Designing a nanobody against shikimate kinase

The target is shikimate kinase: METLAAAARNIVLIGMPGSGKSTIGALLARELAMPFIDTDLVLETREGRPLQQILDERGVTAFLALEESLLLSLNLAGHVVSTGGSAVYSPRAMGHLGKRGVVVFLDASLPVLRKRILNMGNRGIVLAPGRTLDDLYAERKPLYERYADLRISCDQDGPQKVLRKLLQELEIWSGPSKTA

The starting nanobody, numbered sequentially along its chain, is: QVQLQESGGGLVQAGGSLRLSCAASGRTDSINHSGWFRKAPGKEREFVAAIELKDDKPYYADSVKGRFAFSRDNAKNTVYLQMNSLKPEDTAVYYCVALAVYDDDSDEEDVYLYWGQGTQVTVSS

Backbone model:
Amino acid sequence: METLAAAARNIVLIGMPGSGKSTIGALLARELAMPFIDTDLVLETREGRPLQQILDERGVTAFLALEESLLLSLNLAGHVVSTGGSAVYSPRAMGHLGKRGVVVFLDASLPVLRKRILNMGNRGIVLAPGRTLDDLYAERKPLYERYADLRISCDQDGPQKVLRKLLQELEIWSGPSKTA
Amino acid sequence: QVQLQESGGGLVQAGGSLRLSCAASGRTDSINHSGWFRKAPGKEREFVAAIELKDDKPYYADSVKGRFAFSRDNAKNTVYLQMNSLKPEDTAVYYCVALAVYDDDSDEEDVYLYWGQGTQVTVSS
């Protein structure tokens, strides 16, 4: 873990809404003594409104453009970054984030996501009219898999177990292949 | 680097009022936006209020609109959240945030979100 911080590499968490990106990201950042940023909260702070209200007022296309613009404006080193679930729709943003970081997919199954999303308040979920969570999951999962350097299953584990799995995988990822 | 310190939380009866404060120190001239988020047990962190400091125009989540008021004291680098007509549903840890933007010599912008440690607000029924 010291190797990632010493190289000023970011740890970028991607995954569906409800996958635990912000919770796991904050725990990981504390464990690694790295700064933490949640890009959804940055966007809400800058726009002065919840993500769902941005989506309702401006529509999906404008929302995705706002998110892309924010992500491209970030010049971070050695941060844990929690992204919005729709970040993977922007190849430019994903390329930018991955340039100095390891991209980690927090993979939660659809039944788990349904249960967690029932408890989500005013978080924005990017949905076209007539689309469901199932549609979104099917559409986005290949994108998360495409961009991820690491995949962590989150289904039956509490946050501390997920954190331990993530720390173990990051140690493996940053090991001997980084001495070159 | 911006440090934020919240204060003003506590226990209050439903219908009562509290005033939260958030004092900023460090590179406070880089702060473009200030805001408040809250986290209740078993719930996701939710947006409460924010202000773009340049325009001095606050914005509020629908759940608090009309009850909460954002204000600031630029001389003290402090923002406030006046919370009136408090309900048990407002019980949470309240976090102050500051969004800082740094322009470097290369015309790139660096964006940072700074957090306070949180202050507990408990509204009893």

Every structure and outcome here comes from computational prediction of the complex, and none is measured.

The first design carries A50Q in CDR2 and ranks worse than the starting nanobody, which remains the template, the best design so far. The binder's A50 only grazes target T45 and G48, and with glutamine there the complex cannot be placed reliably. The longer, polar side chain probably lacks room.

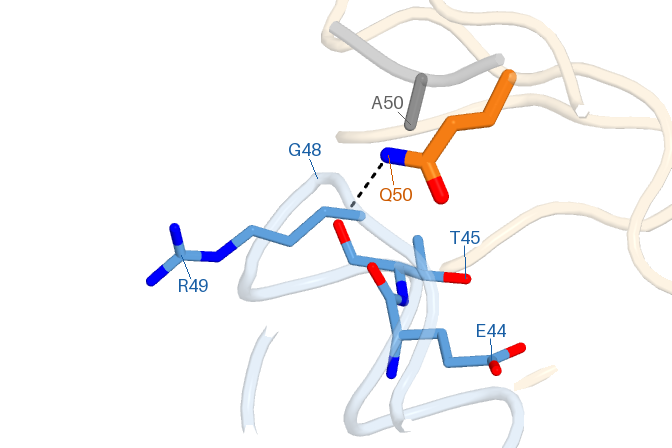
A50Q, with the old side chain in gray, the new one in orange, and target E44, T45, G48 and R49 in blue. Only one of the repeated predictions is pictured each time, with dashes for its possible hydrogen bonds; the text counts only contacts that most of the models share.

Pairing E109P with Y112D in CDR3 gives a design that ranks better. E109 makes a backbone hydrogen bond to target N75, whereas proline rests against N75 and L76. Y112 lies against target L76 and H79, while the smaller aspartate only brushes these and I37. Proline may stiffen the loop, and aspartate may suit the nearby histidine, but their effects cannot be separated. Both enter the template.

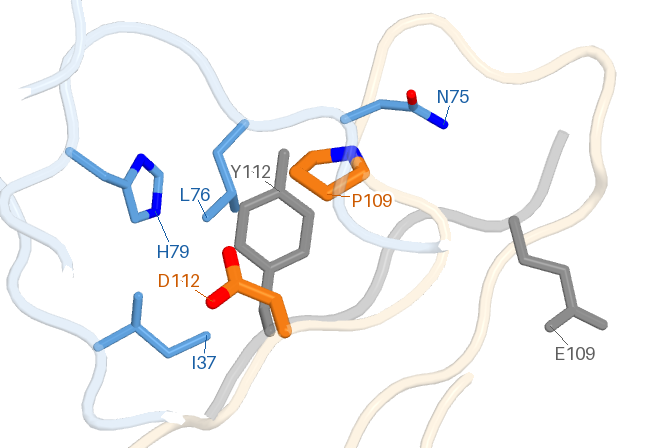
E109P and Y112D, with target I37, N75, L76 and H79.

With A50K, the design ranks far worse. Alanine's light contact with target T45 and G48 gives way to an uncertain binding position. Lysine and glutamine differ in charge but are both long, which suggests that size is the difficulty. Alanine stays.

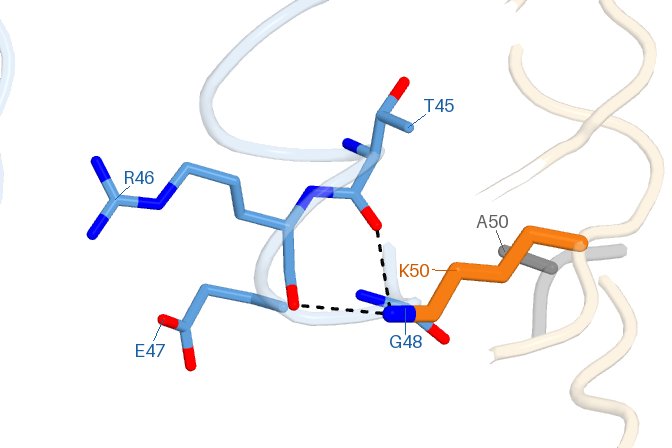
A50K beside target T45, R46, E47 and G48.

H33T and P109S together rank far worse than the template. H33, in CDR1, leans on target T45 and R46, and P109 on target N75 and L76. The mutant has no dependable pose. Each mutation trades a ring for a small hydroxyl-bearing side chain, so lost packing or a looser loop could be responsible. Neither is kept.

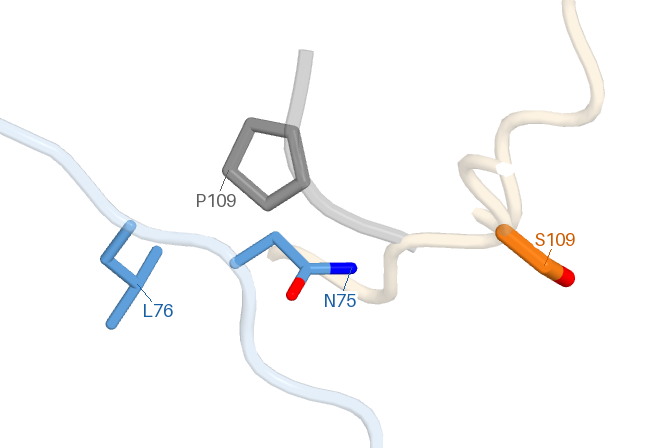
P109S laid onto the earlier design's pose, with target N75 and L76.

Y59D, in CDR2, ranks far worse and is dropped. The tyrosine lies over target G48, and with aspartate in its place the prediction no longer settles on a binding position. Glycine has no side chain, so its backbone is open to a flat aromatic ring. A short, charged carboxylate is probably a poor cover for such a surface, since it gives up favorable contact with water and offers little packing in return.

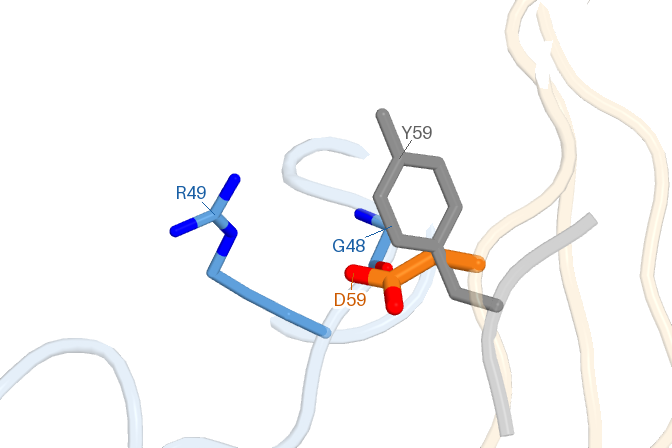
Y59D near target G48 and R49.

A design combining H33F and D110Y also ranks far worse. In the template, H33 meets target T45 and R46, and D110 hydrogen-bonds to target N75. Phenylalanine removes histidine's polar nitrogens, and tyrosine adds considerable bulk to CDR3. Either may be unsuitable, but there is no trustworthy complex to show which. The template is unchanged.

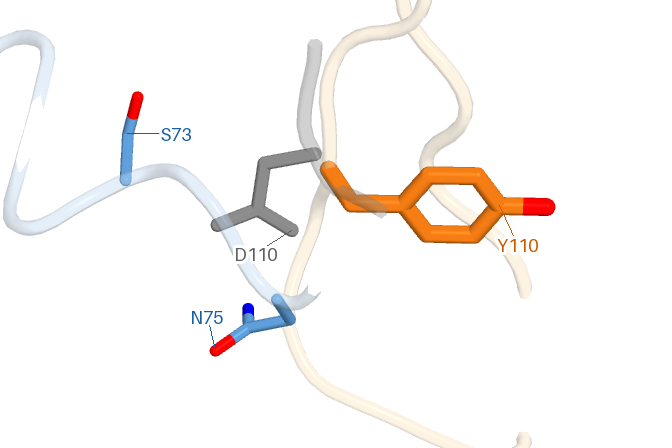
D110Y laid onto the earlier design's pose, with target S73 and N75.

Next come Y59V and D110R, and the pair ranks far worse. The template has Y59 against target G48 and D110 bonded to target N75, while the mutant cannot be positioned with any certainty. Valine lacks the reach and flat face of tyrosine, and arginine replaces a short acid with a long base. Loss of the ring would agree with the result for Y59D, although the arginine could matter as much. Both are discarded.

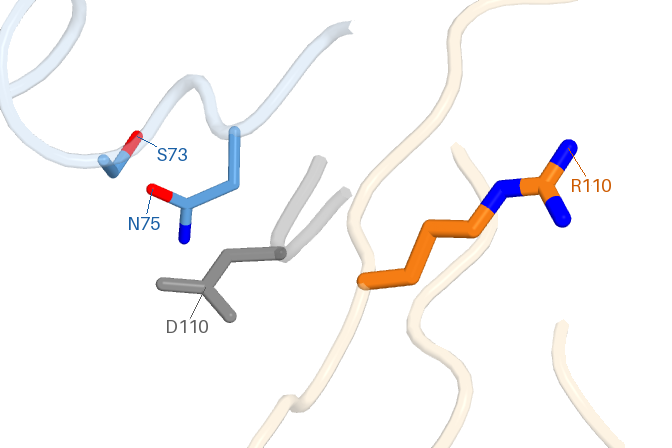
D110R superimposed on the earlier design's pose, with target S73 and N75.

The CDR3 mutation L113M ranks far better and joins the template. Leucine touches L41 and V42 on a target helix. Methionine keeps both contacts and also reaches I37 and D38 on the adjoining strand. Other parts of the binder gain as well: V111 forms a backbone-to-backbone hydrogen bond with target S73, and framework W115 comes against target F36. Methionine is hydrophobic like leucine, but it is longer, unbranched and more flexible. It plausibly follows the surface between helix and strand more closely, letting the neighboring residues settle too.

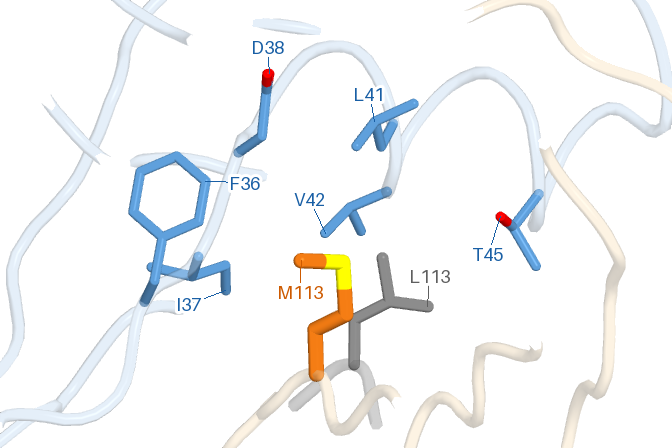
L113M among target F36, I37, D38, L41, V42 and T45.

E108R, also in CDR3, ranks far worse. The glutamate has no steady contact with the target. Arginine hydrogen-bonds to the backbone of target L72, lies against L72 and S73, and makes a backbone hydrogen bond to N75. However, it also brings a positive charge close to target R92, and the binder loses both the V111 bond to target S73 and the W115 contact with target F36. Repulsion and these losses probably outweigh the additions, a reminder to judge a mutation across the whole interface. E108 is retained.

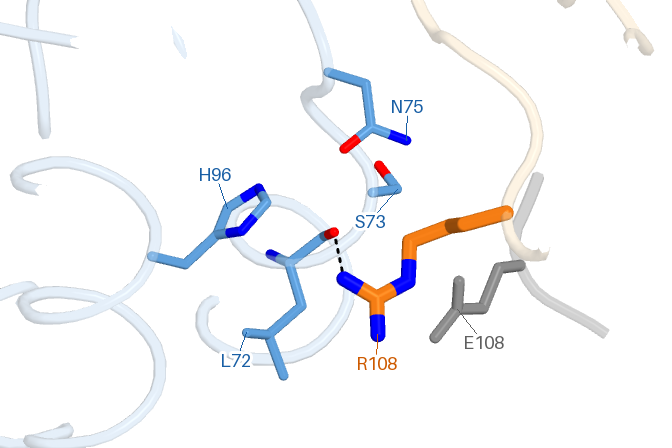
E108R with target L72, S73, N75 and H96.

When P109F is combined with D112R, the design ranks far worse. In the current template, P109 only skims target S73 and N75, while D112 sits against target L76 and H79 and hydrogen-bonds to the histidine. No reliable complex emerges for the mutant. Arginine cannot accept a hydrogen bond through its side chain as aspartate can, and phenylalanine removes proline's restraint on the backbone. Either could upset the loop, and neither is carried forward.

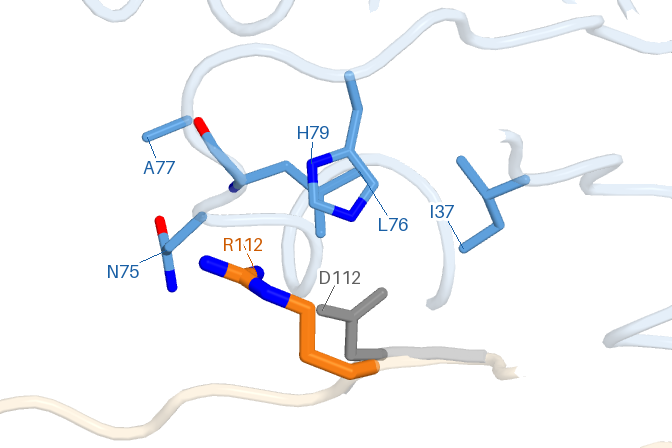
D112R placed on the earlier design's pose, with target I37, N75, L76, A77 and H79.

The design with Y59I and L99I ranks far worse, so the template stands. Isoleucine at 59 still touches target G48, and isoleucine at 99, in CDR3, touches target V42, T45 and R46 just as leucine does. The contacts therefore do not explain the result. Isoleucine branches next to the backbone and may fit the same neighbors less snugly, at either position or both.

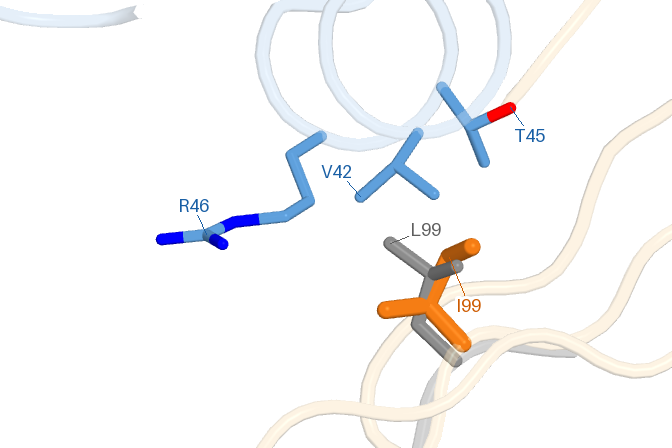
L99I against target V42, T45 and R46.

D112E on its own ranks worse. Glutamate preserves the hydrogen bond and packing with target H79 but gives up aspartate's contact with target L76. Along the loop, D110 loses target N75, V111 loses its backbone bond to target S73, and M113 loses target I37. Since the charge is the same, the extra methylene is the likely cause: holding the histidine with a longer side chain may push the loop out of place. Aspartate remains.

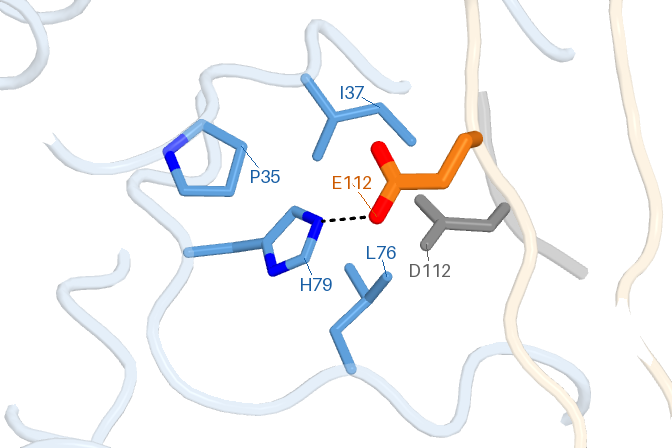
D112E with target P35, I37, L76 and H79.

With D110N the design ranks better and becomes the template. Aspartate at this stage simply rests against target N75. Asparagine hydrogen-bonds to the backbone of N75 and touches both N75 and L76. The two side chains are nearly the same size, but an amide can donate a hydrogen bond to a backbone carbonyl, which a carboxylate cannot. A neutral group is also easier to withdraw from water. Both properties could suit this target loop.

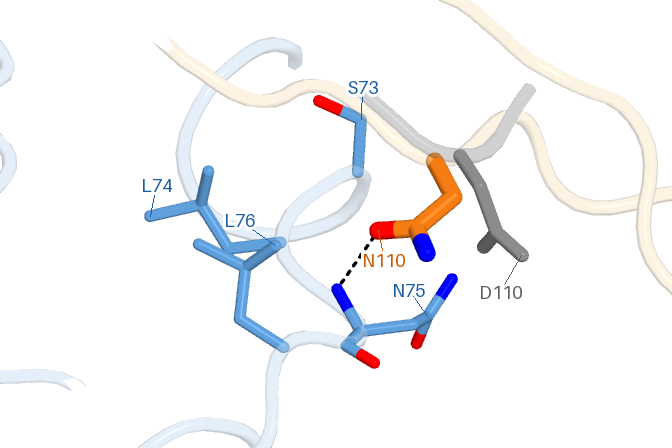
D110N beside target S73, L74, N75 and L76.

D104V, earlier in CDR3, ranks worse and is not kept. Neither aspartate nor valine has a steady contact with the target. Two framework contacts nevertheless disappear, that of binder E44 with target M120 and that of binder R45 with target L41. The effect seems to be indirect, perhaps through a change in loop shape that tilts the nanobody.

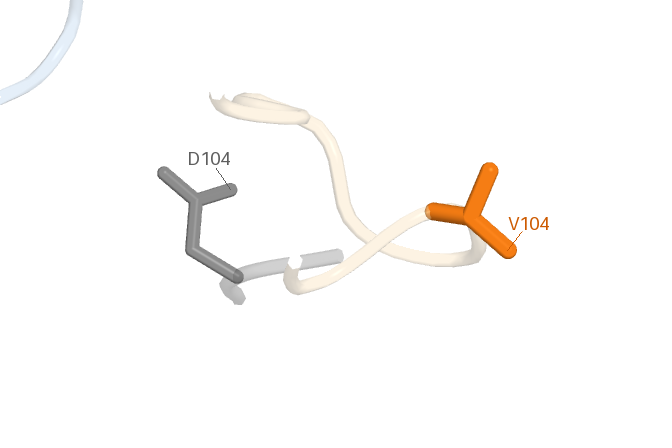
D104V, with the old binder laid onto the new pose and no target residue near enough to be drawn.

L53W and N110T together rank better, and both are adopted. Position 53, in CDR2, makes no steady target contact as either leucine or tryptophan. At 110, threonine keeps asparagine's packing against target N75 and L76 and its bond to the N75 backbone, and adds a hydrogen bond to the backbone of target S73. A hydroxyl can both donate and accept, which suits a stretch of exposed main chain. The contacts make N110T the easier explanation, but no design tests it alone, so a contribution from L53W remains possible.

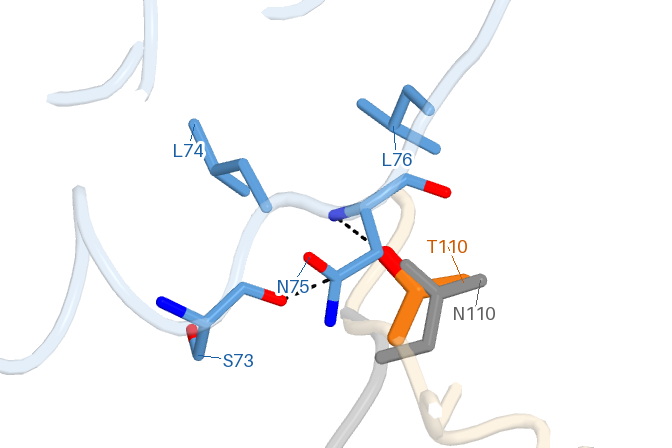
N110T beside target S73, L74, N75 and L76.

Introducing two histidines, A50H and M113H, gives a design that ranks far worse. In the template, A50 sits against target T45, and M113 against target I37, L41 and V42. The mutant's placement is uncertain. A ring at 50 may crowd the helix, as glutamine and lysine appear to, while a rigid, polar ring at 113 seems a poor match for an aliphatic patch. The two effects cannot be told apart, and both mutations are left behind.

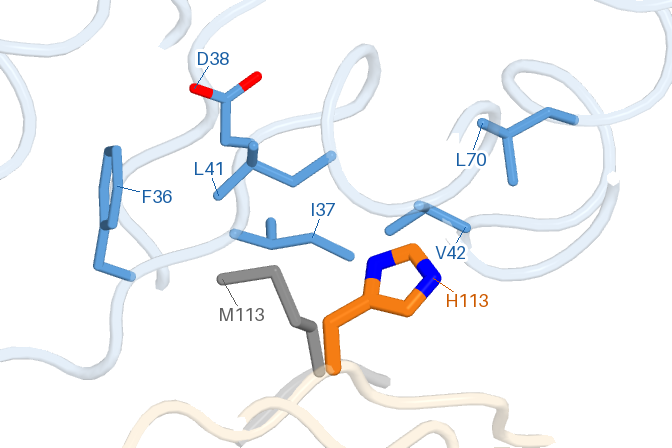
M113H overlaid on the earlier design's pose, with target F36, I37, D38, L41, V42 and L70.

S34T with E108L ranks far worse. S34, in CDR1, makes only glancing contact with target T45, and E108 by now lies against target N75. The prediction gives no convincing arrangement for the mutant. Threonine's extra methyl group may be hard to accommodate, or leucine may suit the polar surroundings of 108 poorly, but these modest contacts do little to explain so large a drop. The template keeps serine and glutamate.

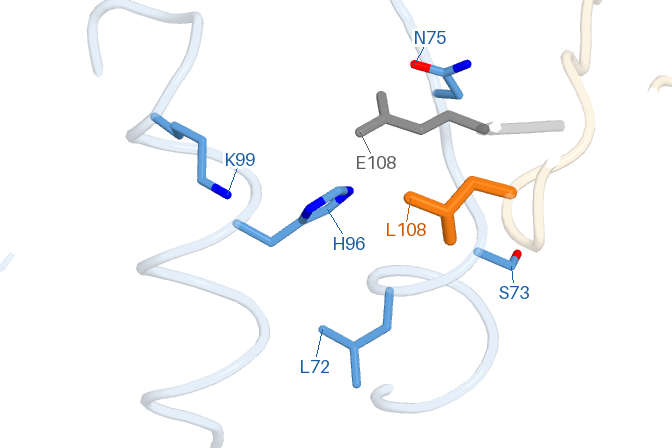
E108L with target L72, S73, N75, H96 and K99.

A design carrying D112E and M113D ranks far worse and is set aside. D112 normally touches target L76 and hydrogen-bonds to target H79, and M113 covers target I37, L41 and V42. With both changed, the binder finds no well-defined position. D112E has already ranked worse alone on an earlier template, and putting a charge against the hydrophobic patch at 113 probably adds a further penalty.

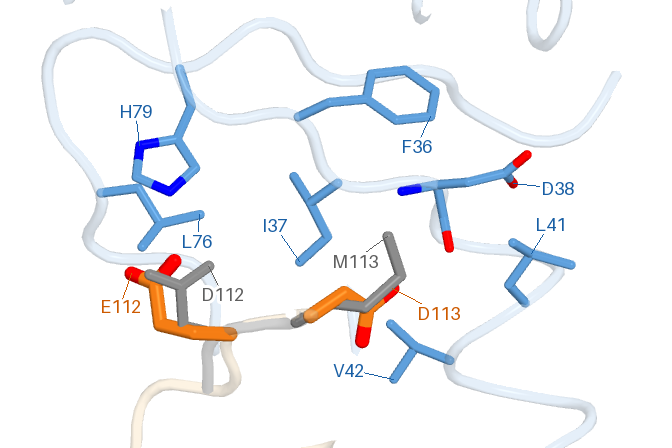
D112E and M113D laid onto the earlier design's pose, with target F36, I37, D38, L41, V42, L76 and H79.

The best design overall carries L53W, E109P, D110T, Y112D and L113M. It ranks far better than the starting nanobody, and its interface is predicted with confidence. Its sequence is: QVQLQESGGGLVQAGGSLRLSCAASGRTDSINHSGWFRKAPGKEREFVAAIEWKDDKPYYADSVKGRFAFSRDNAKNTVYLQMNSLKPEDTAVYYCVALAVYDDDSDEPTVDMYWGQGTQVTVSS

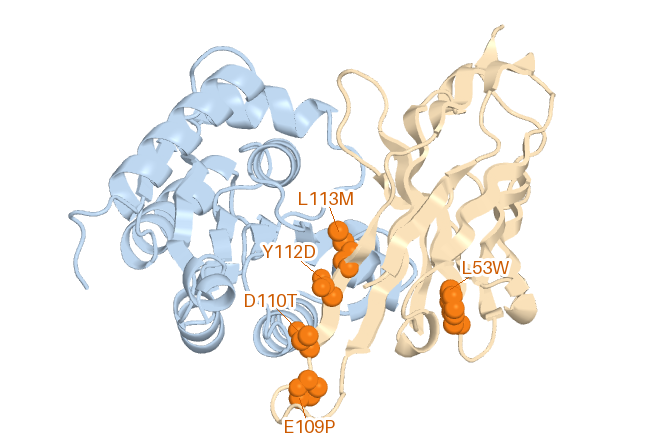
The whole final complex, with the target in pale blue, the binder in pale orange, and the side chains that differ from the start as orange spheres.

Against this target, the predictions favor a binder that covers the helix running from target L41 to R46 with closely fitting, largely hydrophobic side chains. The clearest preference is for flexible methionine at binder position 113, which spans target I37, L41 and V42. Binder H33, F37 and L99 also lie along this helix, F47 and Y59 cover the loop at target G48, and W115 meets target F36, although F37, F47 and W115 are never varied. Position 50 fares best as a small alanine, and every design that removes the tyrosine at 59 ranks far worse.

Along target S73 to H79, the predictions favor short side chains and backbone hydrogen bonds from CDR3. That means proline at binder position 109, a small, neutral hydrogen-bonding residue such as threonine or asparagine at 110, the backbone of V111 paired with target S73, and aspartate rather than glutamate at 112 facing target H79. They disfavor long side chains at 50 and arginine at 108 near target R92. On the weaker evidence of paired mutations, they also disfavor bulky residues at 110 and polar or charged ones at 113.